# Reading a minibinder's interface with maleylacetoacetate isomerase

A cysteine ends the target chain, lying in a loop beside a patch of hydrophobic side chains. The target is maleylacetoacetate isomerase from Pseudomonadota, and its partner is a 65-residue minibinder. All structures and binding outcomes here are computed, not measured.

Target: MKLYDYYRSSAAYRVRIALNIKQVHYQSETISLLDNDQNAAAYSAINPHRLVPGFSPDLSRDETSGETCDEKSNEANDTTSGVLGQSLAIIEYLDERYPEPPLLPHDLWQKARCREMALTVACDIHPLNNLRVLNYLNTELGVQQNEKMIWYHHWLARGFQTLEALVSRERASRQHQPFCCGDTPTMADLC

Starting binder: MIAIIAMIRSKEARRLMRQLGREPEPGDEEFEELMKIIEEPLPDDKPLSRETMIKIADAFNNFFI

A model of the two together, with the target as the first chain:
Amino acid sequence: MKLYDYYRSSAAYRVRIALNIKQVHYQSETISLLDNDQNAAAYSAINPHRLVPGFSPDLSRDETSGETCDEKSNEANDTTSGVLGQSLAIIEYLDERYPEPPLLPHDLWQKARCREMALTVACDIHPLNNLRVLNYLNTELGVQQNEKMIWYHHWLARGFQTLEALVSRERASRQHQPFCCGDTPTMADLC
Amino acid sequence: MIAIIAMIRSKEARRLMRQLGREPEPGDEEFEELMKIIEEPLPDDKPLSRETMIKIADAFNNFFI
């Protein structure tokens, strides 16, 4: 298994935590975001997201299925499975492939609440204050540093207000839970 | 993501999450500073104050890009 990683990427950090909880062995390949390596031809050819994390599972035949992964996936070339992007998609893949310890609650409703918290961070908080967005505000829209900080603090405060309400709601329904969704870390805690 | 780490109220849970996510760059001083901030004792049964959340968010975003 290979993780395309950068140590200062919070999205890649989510996947590292998941892999370490699952005790899964993986190879790390550094894609320097400071050197803009995510946009280099070699990486963009295998990952259309042009982001870290990127995840490549070991696609060798997974044992005794009697079929190759190539035929099951209906893939026509060496890299047809490619790189899986999106930290939450990677985490859910790992949770299904390595079910123990679980990263999602078993109960249907609690699982949906866990995903709600994780998606709030991944969709509504992190993207709005990501370095790519802040740079675009300056370089393309002429937004200066003080105005970028107004944007940054506004969306951060709004997102935390939502997330605090979600976490407080879960804690009110259960006493003494050390993690967002219970006694053990879940995908919400990784975000 | 930083809000979730900050809302983990168990000292043991915060230490575990830090240890699990620390690789591959051991000894990074900015990461250590972030972890010191989030490992400070926090009230177990109270919502975090807005000021505390912003402090942790700023420390997080000083390291994570």
């Amino acid at each position: 298994m290979k993780l395309y990683d950068y140590y200062r990427s919070s999205a890649a950090y989510r996947v590292r935590i998941a892999l370490n909880i699952k005790q899964v062995h993986y190879q790390s390949e550094t894609i320097s975001l400071l050197d803009n390596d995510q946009n280099a031809a070699a990486y963009s050819a295998i990952n259309p997201h042009r982001l870290v994390p990127g995840f490549s599972p070991d696609l060798s035949r997974d044992e005794t299925s009697g079929e190759t992964c190539d035929e099951k996936s209906n893939e026509a070339n060496d890299t047809t499975s490619g790189v899986l992007g999106q930290s939450l998609a990677i985490i859910e893949y790992l949770d299904e492939r390595y079910p123990e310890p679980p990263l999602l609650p078993h109960d249907l409703w609690q699982k949906a609440r866990c995903r709600e918290m994780a998606l709030t961070v991944a969709c509504d908080i992190h993207p709005l204050n990501n370095l790519r967005v802040l740079n675009y505000l300056n370089t393309e829209l002429g937004v200066q540093q003080n105005e970028k900080m107004i944007w940054y603090h506004h969306w951060l405060a709004r997102g935390f207000q939502t997330l605090e309400a979600l976490v407080s709601r879960e804690r009110a329904s259960r006493q003494h839970q050390p993690f967002c969704c219970g006694d053990t870390p879940t995908m919400a805690d990784l975000c | 993501m930083i809000a979730i780490i900050a809302m983990i109220r168990s000292k043991e849970a915060r230490r575990l999450m830090r240890q699990l996510g620390r690789e591959p760059e051991p000894g990074d001083e900015e990461f250590e500073e972030l972890m010191k901030i989030i490992e400070e004792p926090l009230p177990d049964d109270k919502p975090l104050s807005r000021e505390t959340m912003i402090k942790i968010a700023d420390a997080f975003n000083n390291f994570f890009i």

Each variant is built on the current lead, initially the starting binder, and compared with it.

## D58E, F63Y, F64A

Binder Asp58 hydrogen-bonds to target Tyr152, while Phe63 and Phe64 cover the target's Tyr7–Ser10 loop. How would a binder carrying D58E, F63Y and F64A fare?

Prediction: Likely worse. No reliable binding mode emerges. Removing the ring at 64 may contribute, though three changes share the result.

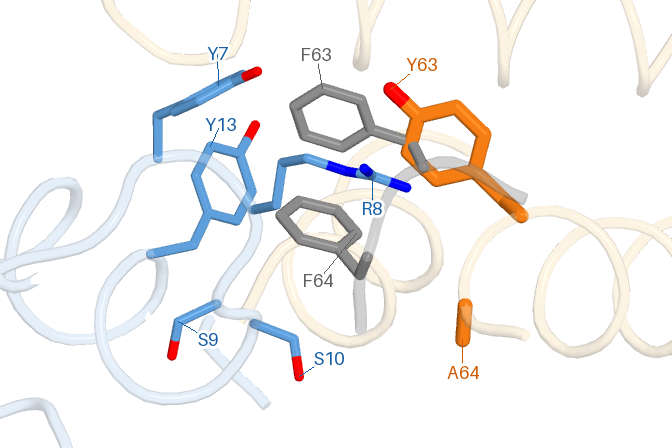
F64A and F63Y overlaid on the earlier pose near target Tyr7–Ser10, with old side chains gray, new ones orange and target residues blue. The close-ups each come from a single predicted structure, whose polar contacts are dashed; the description keeps to bonds found in a majority of the models.

## P24V, I54E, F60Q, N61Y

Binder Pro24 grazes target Tyr7, Ile54 has no steady partner, Phe60 touches target Ser10, and Asn61 hydrogen-bonds to target Tyr152. After P24V, I54E, F60Q and N61Y, does binding drop?

Prediction: No, it rises greatly, and this becomes the current lead. Tyr61 rests against target Met149 and Tyr152 and hydrogen-bonds to Gln145, while the other three make little contact. A ring with a polar tip plausibly suits this mixed surface, but its effect is not isolated.

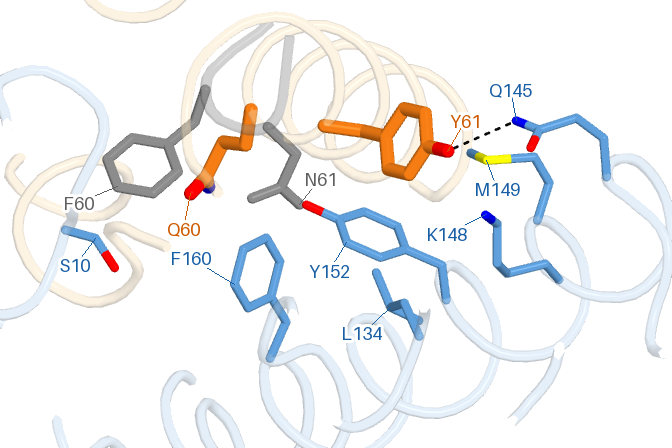
N61Y and F60Q near target Gln145, Met149 and Tyr152.

## A3K, I4S, A57L, Y61R

Binder Ala3 and Ile4 sit around target Val121 and Cys191, Ala57 meets target Leu156, and Tyr61 meets target Tyr152. What would you expect from A3K, I4S, A57L and Y61R?

Prediction: Expect much weaker binding. The model finds no convincing placement, perhaps because polar groups now face greasy surfaces.

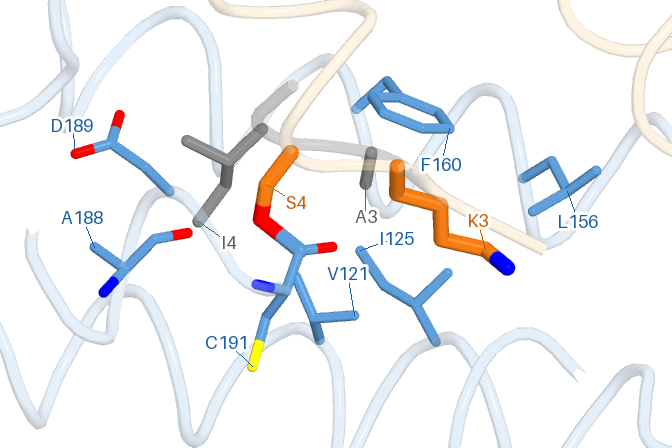
I4S and A3K near target Val121, Phe160 and Cys191.

## I2D, L20F, Y61V

Binder Ile2 touches target Tyr13, Leu20 lies on target Ile17 and Ile21, and Tyr61 reaches target Gln145. With I2D, L20F and Y61V, how would the binder compare?

Prediction: Likely far worse. Its position becomes uncertain. Valine lacks tyrosine's reach and hydroxyl, though the new charge or bulk could also matter.

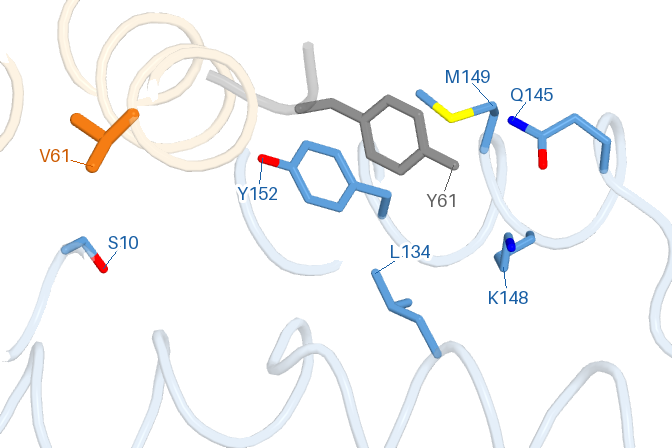
Y61V overlaid on the earlier pose near target Gln145, Met149 and Tyr152.

## E12K, L20I, E23Q

Binder Glu12 has no steady contact, Leu20 covers target Ile17 and Ile21, and Glu23 touches target Arg16, close to Asp5. Do E12K, L20I and E23Q weaken binding?

Prediction: No, they strengthen it, giving a new current lead. Ile20 keeps both hydrophobic partners, while Lys12 and Gln23 make no steady contact. Removing a negative charge near target Asp5 may relieve repulsion.

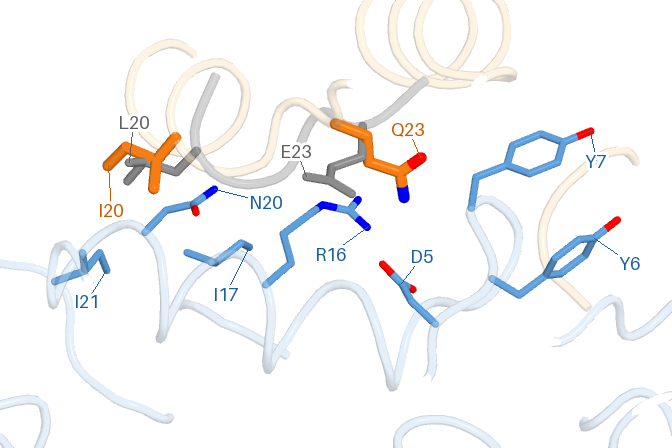
L20I and E23Q near target Asp5, Ile17 and Ile21.

## L16P, E25D, F31W, L48R

Binder Leu16 and Glu25 brush target Phe179 and Ser28, respectively. Phe31 meets target Tyr13, and Leu48 makes a backbone hydrogen bond with target Glu164. What should L16P, E25D, F31W and L48R do?

Prediction: Expect much weaker binding. Of the four, only Trp31 keeps its contact. Proline may also disrupt the binder's first helix.

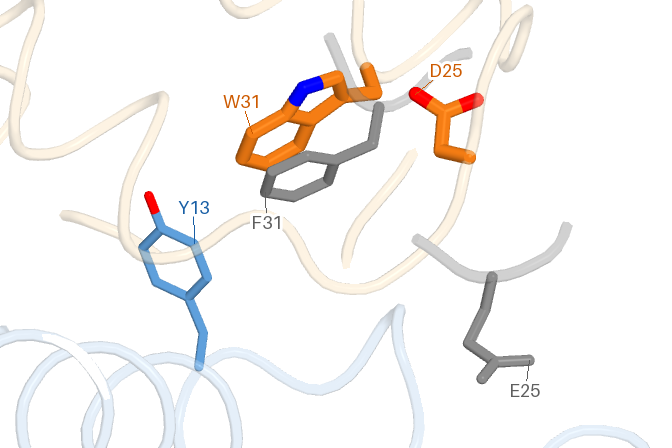
E25D and F31W near target Tyr13, with the old binder overlaid on the new pose.

## A6G

Binder Ala6 sits in a loop with no steady target contact. How would A6G fare?

Prediction: Likely worse. Gly6 has no partner either, but neighboring Ile5 loses its packing on target Leu190 and Cys191. Glycine's flexibility may loosen this segment.

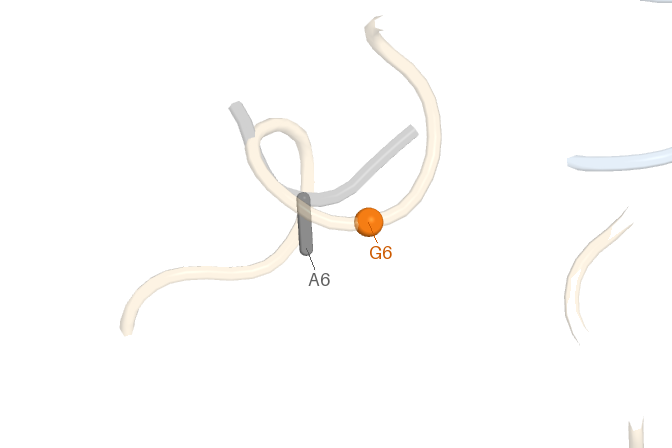
A6G, with no target residue close enough to draw.

## I2V, I4Q, L48P, F64Y

Binder Ile2 touches target Tyr13, and Ile4 nestles among target Met117, Val121 and Leu163. Leu48 bonds to target Glu164, and Phe64 covers target Arg8–Ser10. After I2V, I4Q, L48P and F64Y, does binding fall?

Prediction: Yes, sharply. Tyr64 keeps its contacts, but Val2 and Pro48 lose theirs, and Gln4 only skims the surface. An amide probably suits that hydrophobic pocket poorly.

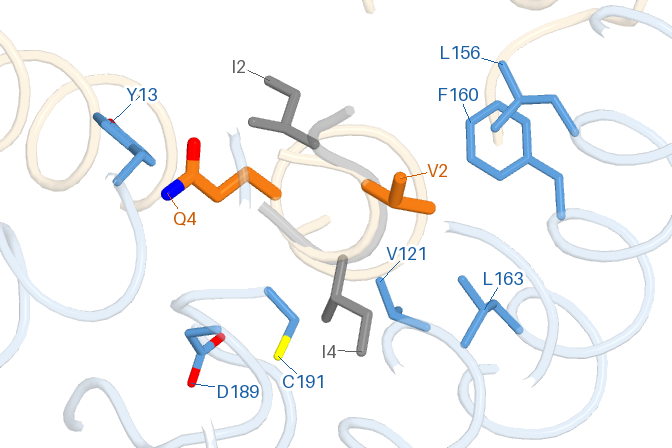
I4Q and I2V near target Tyr13, Val121 and Leu163.

## A3Q, L48V, I65L

Binder Ala3 touches target Phe160, Leu48 bonds to target Glu164, and Ile65 lies against target Leu33, Leu34 and Leu131. What do you expect of A3Q, L48V and I65L?

Prediction: Expect weaker binding. Leu65 keeps its partners, but Val48 loses the hydrogen bond, and Gln3 brings a polar group against target Val121 and Ile125. Either could be costly.

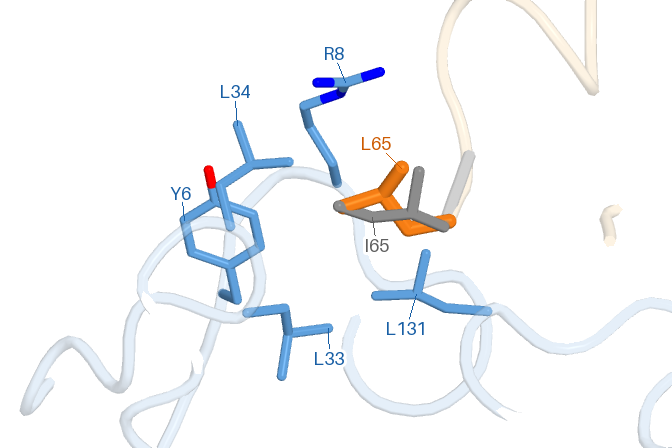
I65L near target Leu33, Leu34 and Leu131.

## A3I, S10N, Q23A, F63Y

Binder Ala3 meets target Phe160, Ser10 meets target Pro178, Gln23 has no steady partner, and Phe63 lies on target Tyr7 and Arg8. Where would A3I, S10N, Q23A and F63Y leave the binder?

Prediction: Likely on par with the current lead, which stays. Ile3 adds hydrophobic contacts, and Tyr63 adds a hydrogen bond to target Tyr7's backbone. Losses elsewhere, including binder Met1's contact with target Ile125, may offset these.

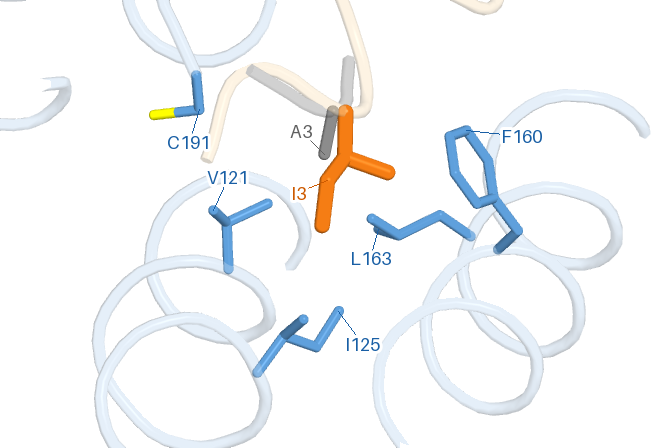
A3I near target Val121, Ile125 and Phe160.

## Q23G, Y61A, N62L, I65Y

Binder Gln23 lacks a steady contact, Tyr61 rests on target Tyr152, and Asn62 and Ile65 make backbone hydrogen bonds with target Arg8. Do Q23G, Y61A, N62L and I65Y reduce binding?

Prediction: Yes, greatly. No dependable complex appears. Losing the ring at 61 and crowding position 65 are both plausible causes.

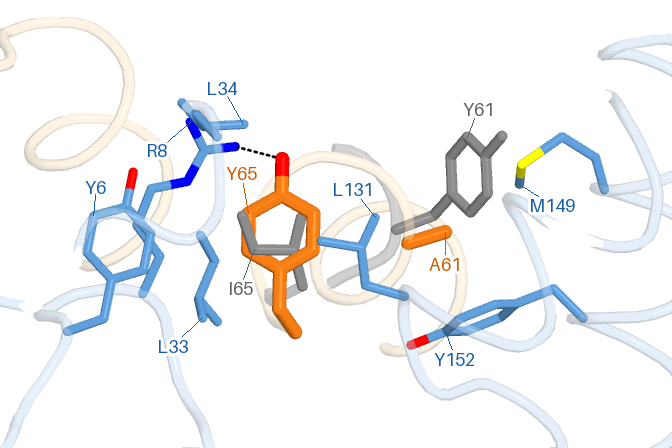
I65Y and Y61A near target Arg8, Leu131 and Tyr152.

## A3I, Q23A, F31Y

Binder Ala3 touches target Phe160, Gln23 has no regular partner, and Phe31 touches target Tyr13. What would A3I, Q23A and F31Y bring?

Prediction: Expect weaker binding, with some doubt. Ile3 packs more widely and Tyr31 hydrogen-bonds to target Tyr13, but binder Met1 and Ile5 lose contacts. The balance is hard to explain from contacts alone.

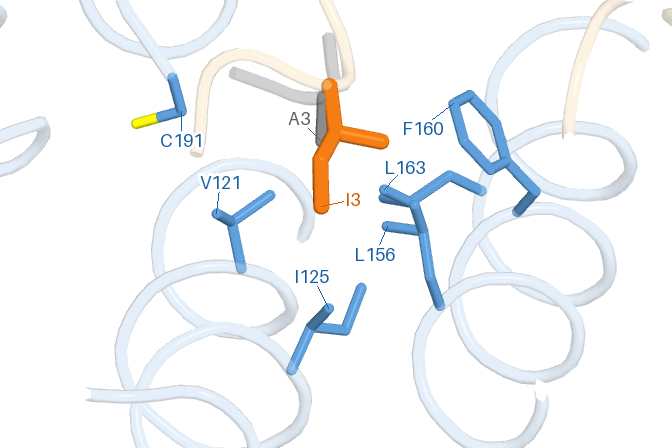
A3I near target Val121, Leu156 and Phe160.

## G27K

Binder Gly27, in a loop, grazes target Tyr7. How would the binder fare with G27K?

Prediction: Likely better, and it becomes the current lead. Lys27 has no steady partner, but binder Glu25 now meets target Tyr13, and Leu48 meets target Phe160, while some other contacts fade. The benefit seems indirect, perhaps through loop shape.

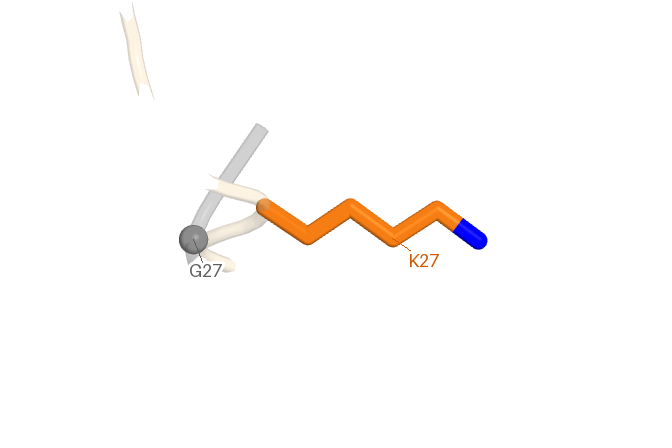
G27K, with the old binder overlaid on the new pose and no target residue close enough to draw.

## I20V, F31M, F63H, I65L

Binder Ile20 touches target Ile17 and Ile21, Phe31 meets target Tyr13, and Phe63 and Ile65 both lie against target Arg8. After I20V, F31M, F63H and I65L, is binding lower?

Prediction: Yes, much lower. Most partners remain, but Val20 no longer reaches target Ile21, and binder Ile5 loses its packing. These losses may explain only part of the drop.

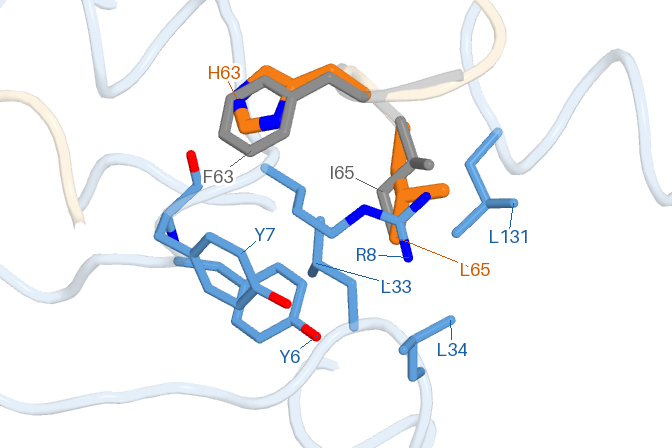
I65L and F63H near target Tyr7, Arg8 and Leu131.

## F63M

Binder Phe63 lies against target Tyr7 and Arg8. What would you expect from F63M?

Prediction: Expect much weaker binding. Met63 keeps the backbone hydrogen bond with target Arg8 but loses the packing on both residues. A broad, flat ring apparently fits here better than a flexible chain.

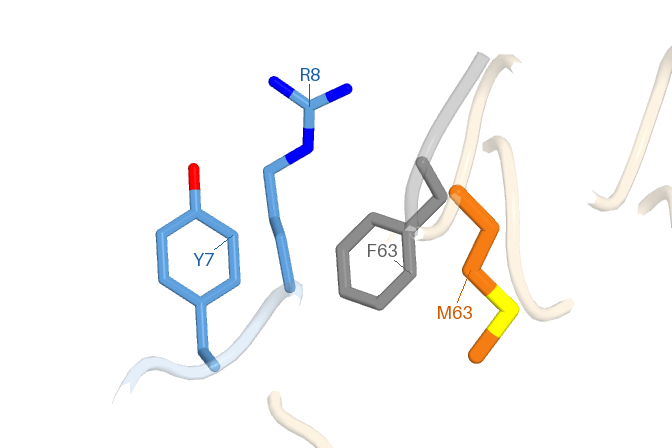
F63M near target Tyr7 and Arg8.

## K46R, A57L, F64H

Binder Lys46 brushes target Glu164, Ala57 meets target Tyr152 and Leu156, and Phe64 covers target Arg8–Ser10 and Tyr13. How would K46R, A57L and F64H fare?

Prediction: Likely far worse. The binder finds no credible placement. Leucine may crowd the helix contact, or histidine may be too polar at 64.

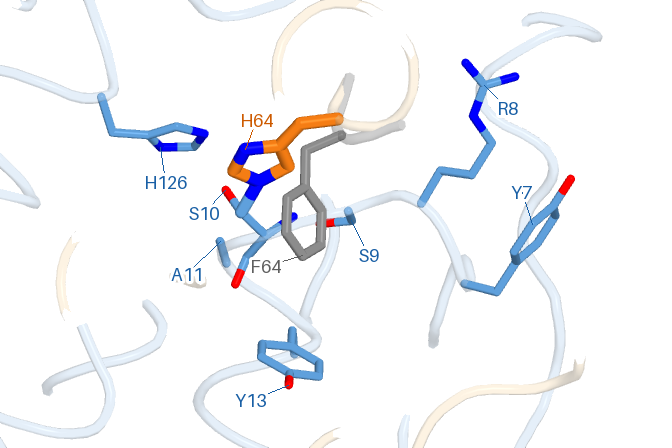
F64H near target Arg8, Ser10 and Tyr13.

## What this target wants

The best design carries P24V, I54E, F60Q, N61Y, E12K, L20I, E23Q and G27K. It is predicted to bind far better than the start, with a confidently modelled interface.

Final binder: MIAIIAMIRSKKARRLMRQIGRQVEPKDEEFEELMKIIEEPLPDDKPLSRETMEKIADAQYNFFI

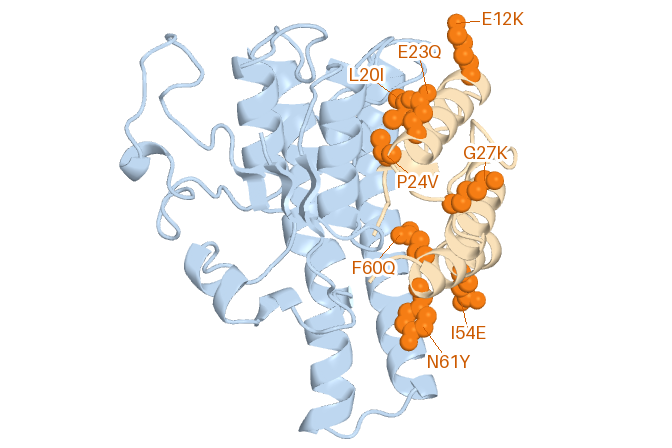
The final complex, with the target pale blue, the binder pale orange and changed side chains as orange spheres.

The predictions favor a binder that grips with both ends. At the N-terminus, binder residues 3–5 form backbone hydrogen bonds with target Cys191, and hydrophobic Ile4 fills the pocket by target Val121 and Leu163. At the C-terminus, they favor tyrosine at 61 against target Met149 and Tyr152, aromatic rings at 63 and 64 over the target's Tyr7–Ser10 loop, and isoleucine at 65 among target leucines. In between, the favored design has isoleucine at 20, neutral glutamine at 23, lysine at 27 and small alanine at 57.

Single changes argue against glycine at 6 and methionine at 63. Combined changes suggest, less firmly, avoiding polar residues at 4, proline in the first helix, extra bulk at 57 and loss of the ring at 61.